The target is the quinol monooxygenase YgiN from Chloroflexota.

Target sequence: METHVIIGFKIKPDQVDKFTTHIKKIIPDTRSFEGCIDVGFYFNSDDENDLVVFESWESRAHYEKYFAWRTETGALGAIASYLDDEPSIRYLTKSDI

Starting antibody Fv, with heavy (HC) and light (LC) chains each numbered sequentially: VH: QVQLQESGPGLVKPSETLSLTCTVSGSSITNYFWHWVRQPPGKGLEGLGVIFSSGLAHYNSALMSRVTISKDNSKSQVSLKMSSLTAADTAVYYCARGRLLIGMDVWGQGTTVTVSS VL: DIQMTQSPSSLSASLGDRVTISCSASQGIDGLLNWYQQKPDGTVKLLIYYADKLYSGVPSRFSGSGSGTDYTLTISSLQPEDIATYYCQQSYRLGYTFGGGTKLEIK

Predicted structure:
């Protein structure tokens, strides 16, 4: 079952450009990872330090394998160093509504 | 309110395997990191390893051949197994909840394990 | 692994004193440094995370500072309940290493 992942990042003031540059560097490996369908990035129009990432994966297991890979390669500390607060994460399935 | 409770044997013999369980109440365990930390008598805190929200575990390099951390989301339990025990493994063992930025923000009360013949 | 060096290893101070404890990392950790308090009964609590952020419910007399490799925990006015051992810990790299601890006593 397809899984959609919404991630909210609270980026430190004055670090948005640095964070964006870092994300652009690593995101090709995300988009090419087994089971990745799509990744989109959206800034909150009311808060320039609030970035939402919307991801689609073939299954929750595919995303979890990707997350494990990022953890093993040291990405957590690097990402965390730009953040002002804990990221949020939600795992979603499409509704018939 | 989130509470963590370690449980397991208090006395274990050398060469045996230690099994500890951390039972979590008041919180889902699926979106957090779960640590095991020990403290030998009169010594400092020593991390044994962490299990991430993904299920991936990372272990203290000095102990990695002997340590396994696992979790059971349906039972809200995090487990530690440590093989080939020696007297040096005598310690208080803690479980702790963590996140990416906030360190270990909730700790269990600890359980004492004595390794003795 | 990143090595965390804590100093002093023990400290005696009087009630009301300003107390400072130091923690040094073997490499830069970009502020991903936490401070814990372990009471004599073994209870461990998070005090400070991300170098200088006060955890919920922690008294405002506790503060953290530092960057790069060098970090400090400060107690602005020592209280009787602050008798404890204090640990720093890095959360920048896997290993999540602790410092050796600082035992604080009141003279």
């Amino acid at each position: 079952m397809e899984t959609h992942v919404i991630i909210g990042f609270k980026i430190k003031p004055d670090q948005v450009d640095k964070f964006t540059t870092h994300i652009k560097k690593i995101i090709p490996d995300t988009r090419s990872f087994e089971g990745c369908i799509d990744v989109g990035f959206y800034f909150n129009s009311d808060d320039e330090n609030d970035l939402v990432v919307f991801e689609s994966w073939e299954s929750r297991a595919h995303y979890e394998k990707y997350f494990a890979w990022r953890t093993e390669t040291g990405a957590l500390g690097a990402i965390a160093s730009y953040l002002d607060d804990e990221p949020s994460i939600r795992y979603l399935t499409k509704s018939d509504i | 309110q989130v509470q963590l409770q370690e449980s397991g044997p208090g006395l274990v013999k050398p060469s045996e395997t230690l099994s500890l369980t951390c039972t979590v109440s008041g919180s889902s365990i699926t979106n957090y990191f779960w640590h095991w930390v020990r403290q030998p008598p009169g010594k400092g805190l020593e991390g044994l390893g962490v299990i991430f929200s993904s299920g991936l575990a990372h272990y203290n390099s000095a102990l990695m051949s002997r340590v396994t951390i696992s979790k059971d989301n349906s039972k809200s339990q995090v487990s530690l197994k440590m093989s080939s025990l020696t007297a040096a493994d005598t310690a208080v063992y803690y479980c702790a909840r963590g996140r990416l930025l906030i360190g270990m923000d909730v700790w269990g009360q600890g359980t004492t394990v004595t390794v003795s013949s | 692994d990143i090595q965390m060096t804590q100093s002093p290893s023990s400290l005696s101070a009087s009630l009301g004193d300003r107390v400072t404890i130091s923690c040094s990392a073997s490499q830069g950790i970009d502020g991903l440094l936490n401070w814990y308090q372990q009471k004599p009964d073994g209870t461990v609590k998070l005090l400070i995370y991300y170098a200088d952020k006060l955890y919920s419910g922690v008294p405002s007399r506790f503060s953290g500072s530092g960057s790069g490799t060098d970090y400090t925990l400060t107690i602005s006015s020592l209280q009787p309940e602050d008798i404890a051992t204090y640990y720093c810990q890095q959360s920048y790299r896997l290993g999540y290493t602790f410092g050796g601890g600082t035992k604080l006593e009141i003279k």

Nothing here was measured: every structure and every effect on binding is a prediction.

The first variant was LC p.Tyr50Arg/p.Arg93Ser. LC Tyr50 had hydrogen-bonded to target Lys12 and the backbone of Ala80, Ser81 and Leu83, while LC Arg93 only grazed target Gly74. Introducing the pair sharply lowered predicted affinity, and no reliable complex emerged. Losing those hydrogen bonds and putting a positive charge beside target Lys12 were plausible causes.

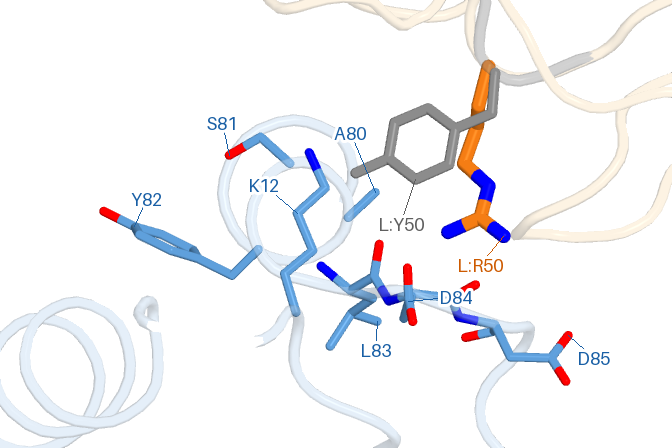
LC p.Tyr50Arg overlaid on the earlier pose near target Lys12 and Ala80, with the old side chain gray, the new one orange and target residues blue. Dashes in these pictures mark polar contacts in a single prediction; the text follows the consensus of the predictions, so the two can differ.

In HC p.Phe52His/p.Leu100Ser, the original phenylalanine had touched target Thr71 and Leu76, and the leucine target Leu76, Ala80 and Pro87. This variant was predicted to bind much less strongly. Its placement was uncertain, perhaps because two polar side chains now faced a largely hydrophobic patch.

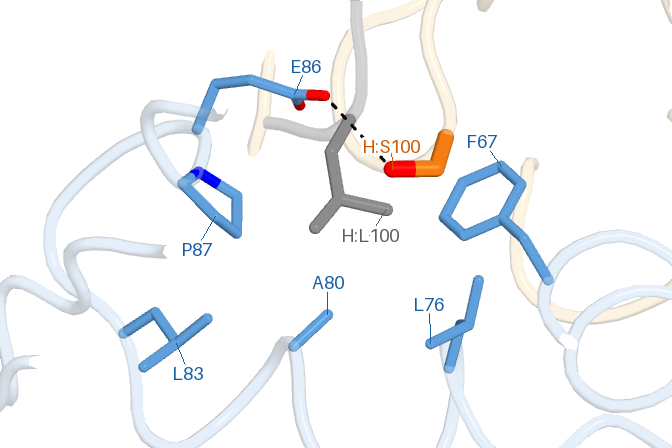
HC p.Leu100Ser near target Leu76, Ala80 and Pro87.

HC p.Arg99Leu/p.Leu100Trp changed the same leucine along with its neighbor, which had rested against target Glu86. In the prediction, this seemed to hurt binding. Without a dependable structure, neither mutation could be singled out.

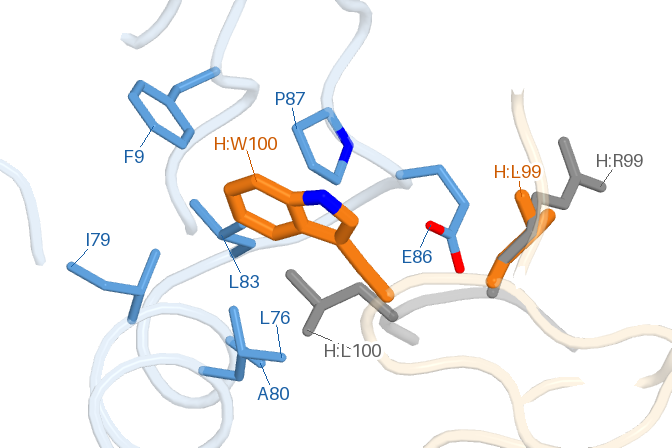
HC p.Arg99Leu/p.Leu100Trp overlaid on the earlier pose near target Leu76, Glu86 and Pro87.

HC p.Leu56Ile and LC p.Leu32Asn replaced leucines that had touched target Ala68, Thr71 and Glu72, and target Gly77 and Ala80, respectively. Computed binding deteriorated greatly from the starting design, and the pose was unresolved. Isoleucine's different branching or asparagine's polarity may have spoiled a close fit against the target's helices.

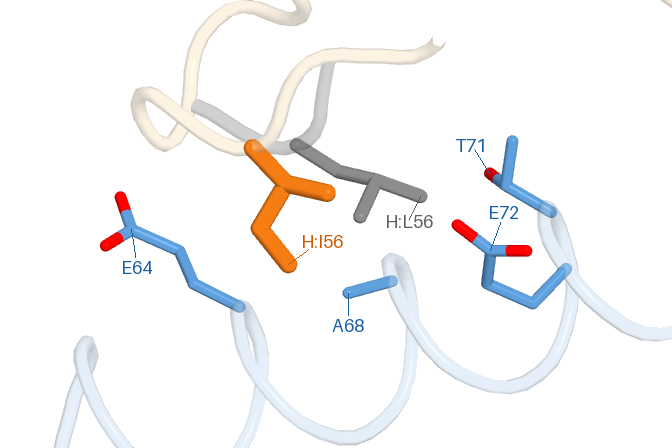
HC p.Leu56Ile overlaid on the earlier pose near target Ala68, Thr71 and Glu72.

Next came HC p.Leu101Arg with LC p.Leu32Trp. Both leucines had met target Ala80, and HC Leu101 also touched target Asp85 and Glu86. There was reason to expect much weaker binding, and no trustworthy pose was found. Two larger side chains may have crowded target Ala80, even though arginine might seem suited to the nearby acids.

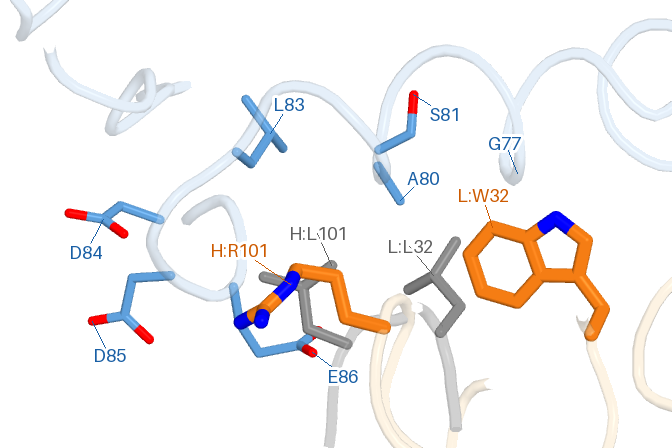
HC p.Leu101Arg and LC p.Leu32Trp near target Ala80, Asp85 and Glu86.

HC p.Phe52Thr/p.Leu101Lys replaced the ring on target Thr71 and Leu76 and the leucine beside target Asp85 and Glu86. Introducing these mutations cut predicted affinity steeply, leaving the binding mode unclear. Any attraction between lysine and the acids apparently failed to offset the loss of two hydrophobic side chains.

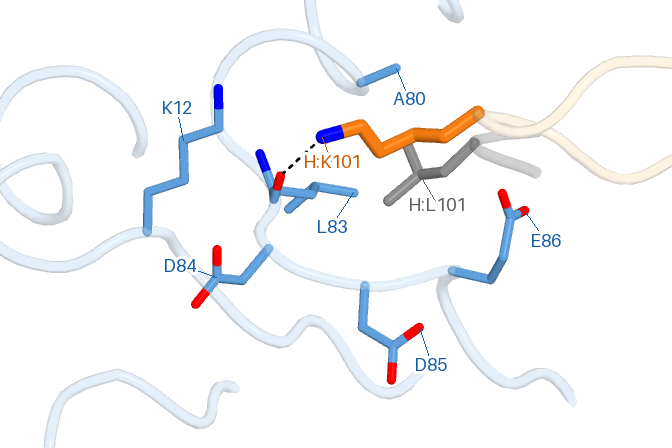
HC p.Leu101Lys near target Ala80, Asp85 and Glu86.

HC p.Phe33Leu/p.Leu101Ala altered a ring that had just brushed target Leu76, plus that same leucine by target Glu86. The variant was expected to bind far more weakly. It could not be placed reliably, but alanine may have been too small to fill the leucine's space.

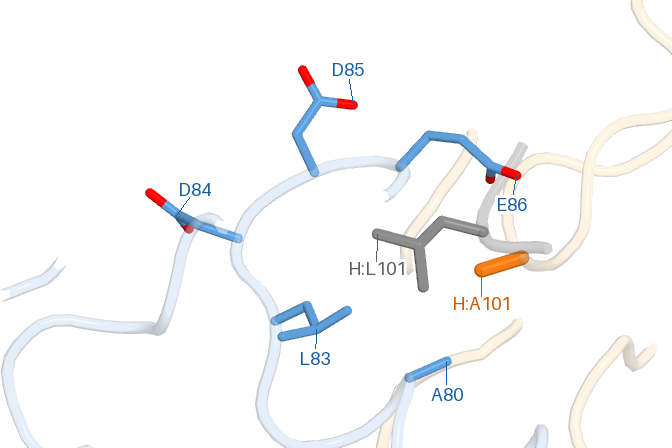
HC p.Leu101Ala near target Ala80, Asp85 and Glu86.

In HC p.Arg99Leu/p.Leu101Val, both original residues had touched target Glu86, the leucine also hydrogen-bonding to it through its backbone. The modelled pair seemed to help binding and became the current lead. Both positions kept those interactions, although HC Val101 no longer reached target Ala80. Elsewhere, HC Asn31 gained a hydrogen bond to target Arg60 and contact with target Tyr91, and LC Lys53 bonded to the backbone of target Asp84. This suggested that nonpolar side chains suited the loop, with its backbone supplying the polar bonds.

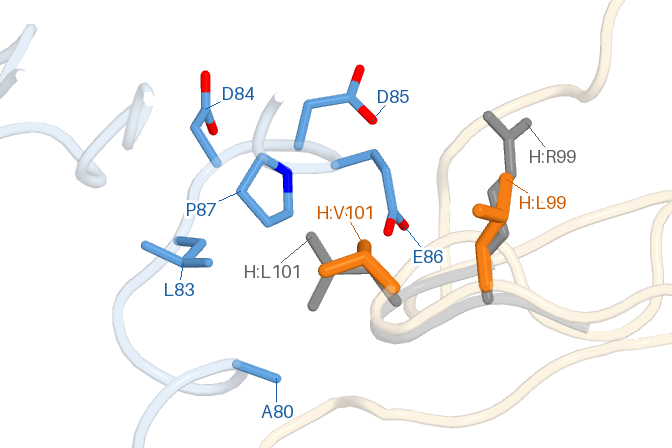
HC p.Arg99Leu/p.Leu101Val near target Asp85 and Glu86.

On that background came HC p.His58Phe/p.Leu100Trp/p.Val101Met. The histidine had made no lasting contact, the leucine had touched target Leu76, Ala80 and Pro87, and the valine target Asp85 and Glu86. Predicted binding improved, making this the current lead. The pose shifted: HC Trp100 added target Phe67 and Leu83 to its contacts, HC Met101 added target Ala80 and Leu83, and HC Phe58 met target Ala68. HC Phe52 moved from target Thr71 to Glu64 and Phe67. Fuller coverage of the hydrophobic patch probably helped. Since HC Trp100 had fared poorly alongside HC Leu101, its value may have depended on its neighbors.

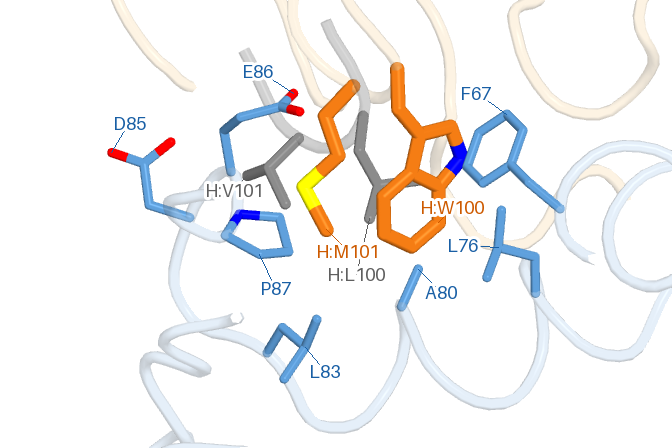
HC p.Leu100Trp/p.Val101Met near target Phe67, Leu76, Ala80 and Leu83.

HC p.Ser53Leu/p.Ser54Leu replaced two serines that hydrogen-bonded to target Glu64, the first also to target Arg60. There was reason to expect a large loss of affinity against the current lead. No credible pose remained, probably because bulky leucines could not replace hydroxyl bonds to these charged residues.

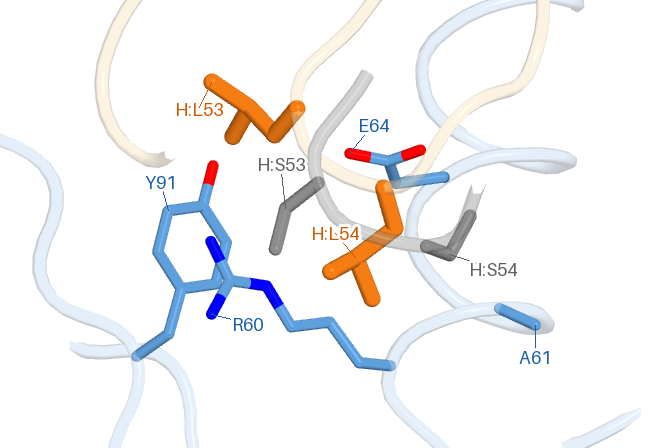
HC p.Ser53Leu/p.Ser54Leu near target Arg60, Ala61 and Glu64.

HC p.Ser53Asp/p.Met101Arg/p.Ile102Ser changed the serine bonded to target Arg60 and two hydrophobic residues whose backbones held target Glu86. Introducing the trio greatly reduced computed affinity. HC Asp53 formed a salt bridge with target Arg60, though it sat near the like charge of target Glu64. HC Arg101 and Ser102 lost their bonds to target Glu86, and HC Trp100 left target Ala80 and Leu83. The loosened loop was the likeliest cause.

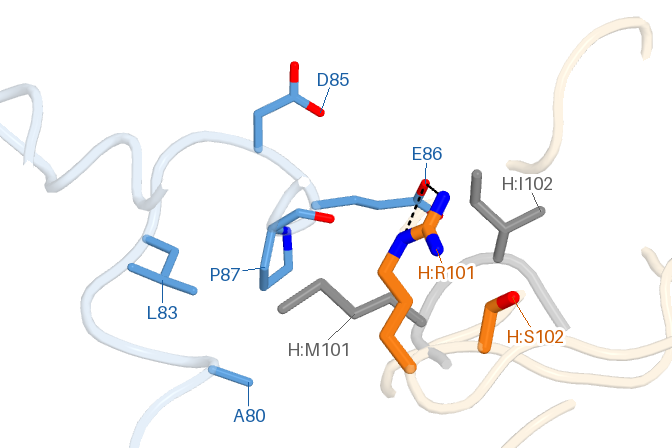
HC p.Met101Arg/p.Ile102Ser near target Asp85, Glu86 and Pro87.

Before HC p.Leu56Tyr and LC p.Tyr50Phe, the leucine lay against target Glu64 and Lys65, and the tyrosine bonded to the backbone of target Ala80 and Leu83. This variant was predicted to bind much less tightly. HC Tyr56 touched target Ala68 instead. LC Phe50 still met target Ala80 but made no hydrogen bonds, and LC Lys53 lost its salt bridge to target Asp84. The missing hydroxyl may have mattered, though it was not tested alone.

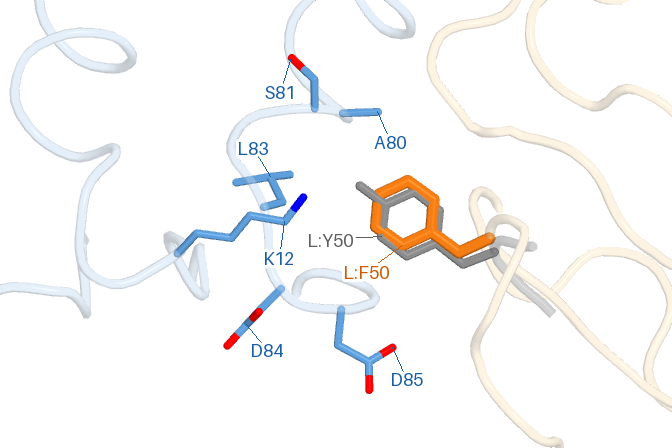
LC p.Tyr50Phe near target Ala80, Leu83 and Asp84.

HC p.Phe52Lys/p.Met101Arg put positive charges where phenylalanine had touched target Glu64 and Phe67, and methionine target Ala80, Leu83, Asp85 and Glu86. In the prediction, this seemed to hurt binding badly. The arrangement was uncertain, but both sites appeared to need nonpolar contact more than a charge to match the acids.

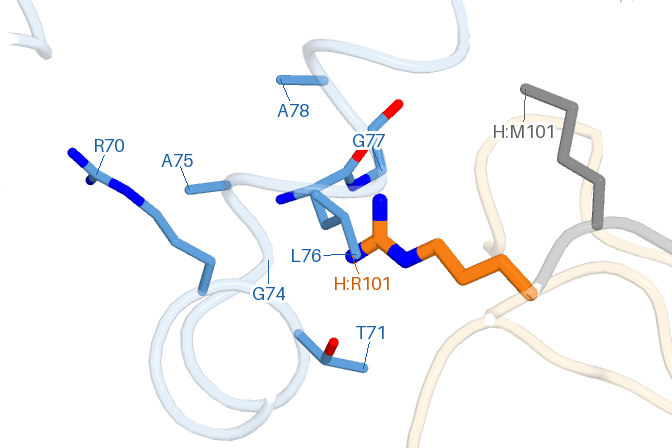
HC p.Met101Arg overlaid on the earlier pose near target Thr71, Gly74 and Leu76.

HC p.Ser53Thr/p.Leu99Ser altered the serine at target Arg60 and Glu64 and the leucine against target Glu86. Modelled binding fell far below the current lead, without a well-defined complex. Threonine's extra methyl may have fitted poorly, or serine may have left the loop too little bulk.

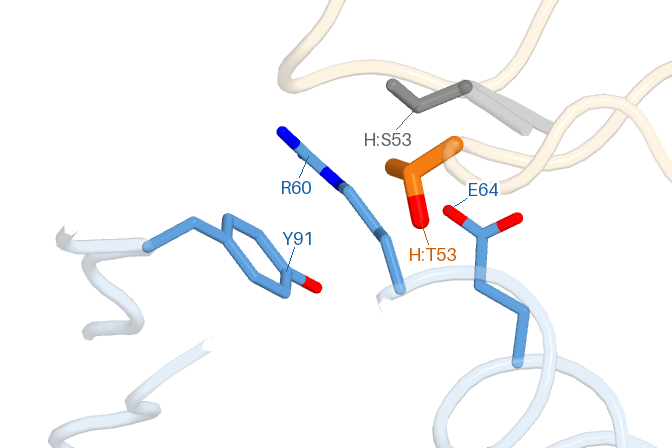
HC p.Ser53Thr overlaid on the earlier pose near target Arg60, Glu64 and Tyr91.

HC p.Phe33Leu with LC p.Tyr50Ala/p.Tyr92Asp removed three rings, which had touched target Phe67, Ala80 and Gly77, respectively. There was reason to expect far weaker binding. HC Leu33 and LC Ala50 made no persistent contacts, and the salt bridge from LC Lys53 to target Asp84 disappeared. A new bond from LC Asp92 to the backbone of target Gly77 apparently could not compensate.

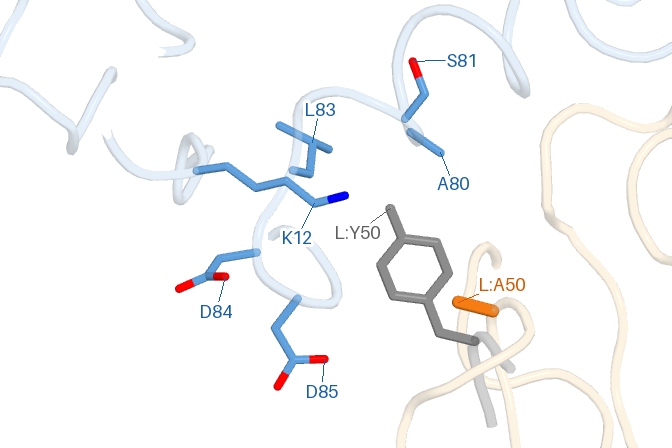
LC p.Tyr50Ala near target Ala80, Leu83 and Asp84.

HC p.Ile102Ala and LC p.Leu94Arg replaced an isoleucine against target Glu86 and a leucine against target Ala68, Thr71 and Glu72. Introducing them lowered predicted affinity substantially, and the pose became unreliable. Both original residues had made backbone hydrogen bonds to glutamates, which their hydrophobic side chains may have helped position.

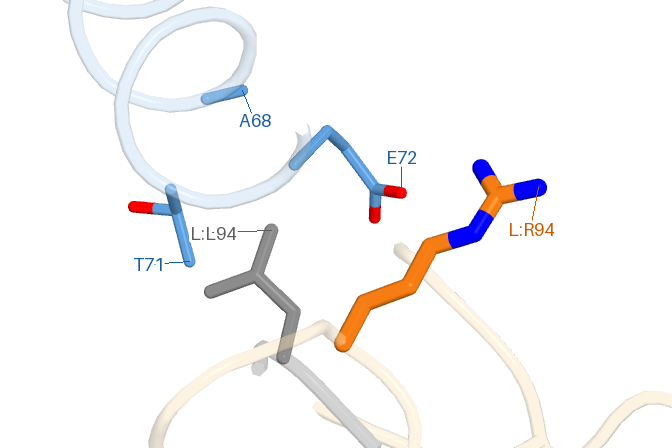
LC p.Leu94Arg near target Ala68, Thr71 and Glu72.

HC p.Ser53Asp with LC p.Tyr92Asn changed the serine at target Arg60 and Glu64 and the tyrosine resting on target Gly77. The variant was predicted to bind more strongly, and it became the current lead. HC Asp53 made a salt bridge to target Arg60 and kept its backbone bond to target Glu64, while LC Asn92 only skimmed target Thr71 and Gly77. The salt bridge was a plausible source of the gain, this time with HC Met101 and Ile102 intact, although neither mutation was isolated.

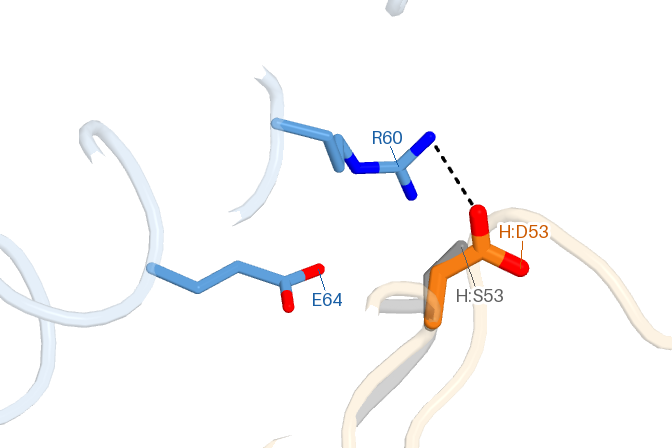
HC p.Ser53Asp near target Arg60 and Glu64.

That variant was the best overall, with a confidently modelled interface and far stronger predicted binding than the start. It carried HC p.Ser53Asp/p.His58Phe/p.Arg99Leu/p.Leu100Trp/p.Leu101Met and LC p.Tyr92Asn.

Final sequence: VH: QVQLQESGPGLVKPSETLSLTCTVSGSSITNYFWHWVRQPPGKGLEGLGVIFDSGLAFYNSALMSRVTISKDNSKSQVSLKMSSLTAADTAVYYCARGLWMIGMDVWGQGTTVTVSS VL: DIQMTQSPSSLSASLGDRVTISCSASQGIDGLLNWYQQKPDGTVKLLIYYADKLYSGVPSRFSGSGSGTDYTLTISSLQPEDIATYYCQQSNRLGYTFGGGTKLEIK

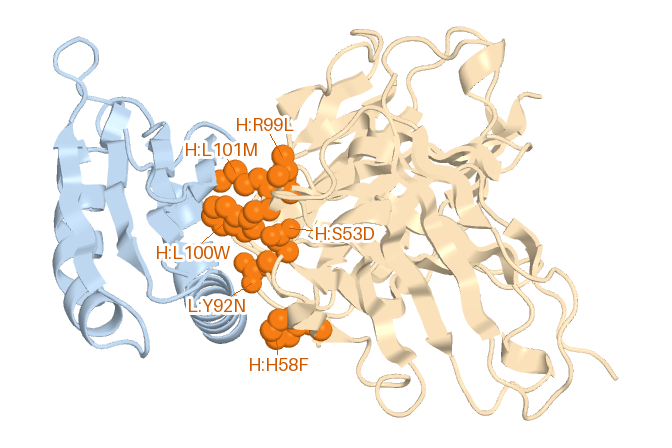
The final complex, with the target pale blue, the binder pale orange and side chains that differ from the start as orange spheres.

For this target, the predictions favored a hydrophobic loop at HC 99–102, covering target Phe67, Leu76, Ala80, Leu83 and Pro87 while its backbone bonded to target Glu86. Tryptophan at HC 100 beside methionine at HC 101 did best, with aromatic HC Phe33 and Phe52 also meeting target Phe67. Leucines at HC 56, LC 32 and LC 94 lay along the target's helices.

Around that core, the predictions favored small polar residues, HC Asp53 and Ser54, at target Arg60 and Glu64. They also favored LC Tyr50 for bonding to the backbone of target Ala80 and Leu83, with LC Lys53 pairing with target Asp84.

Because mutations always came in groups, these preferences remained inferences. The changes to avoid, going by the predictions, were positive charges at HC 52, HC 101 or LC 94, small side chains in HC 99–102, bulky ones at HC 53–54, and any loss of the LC Tyr50 hydroxyl.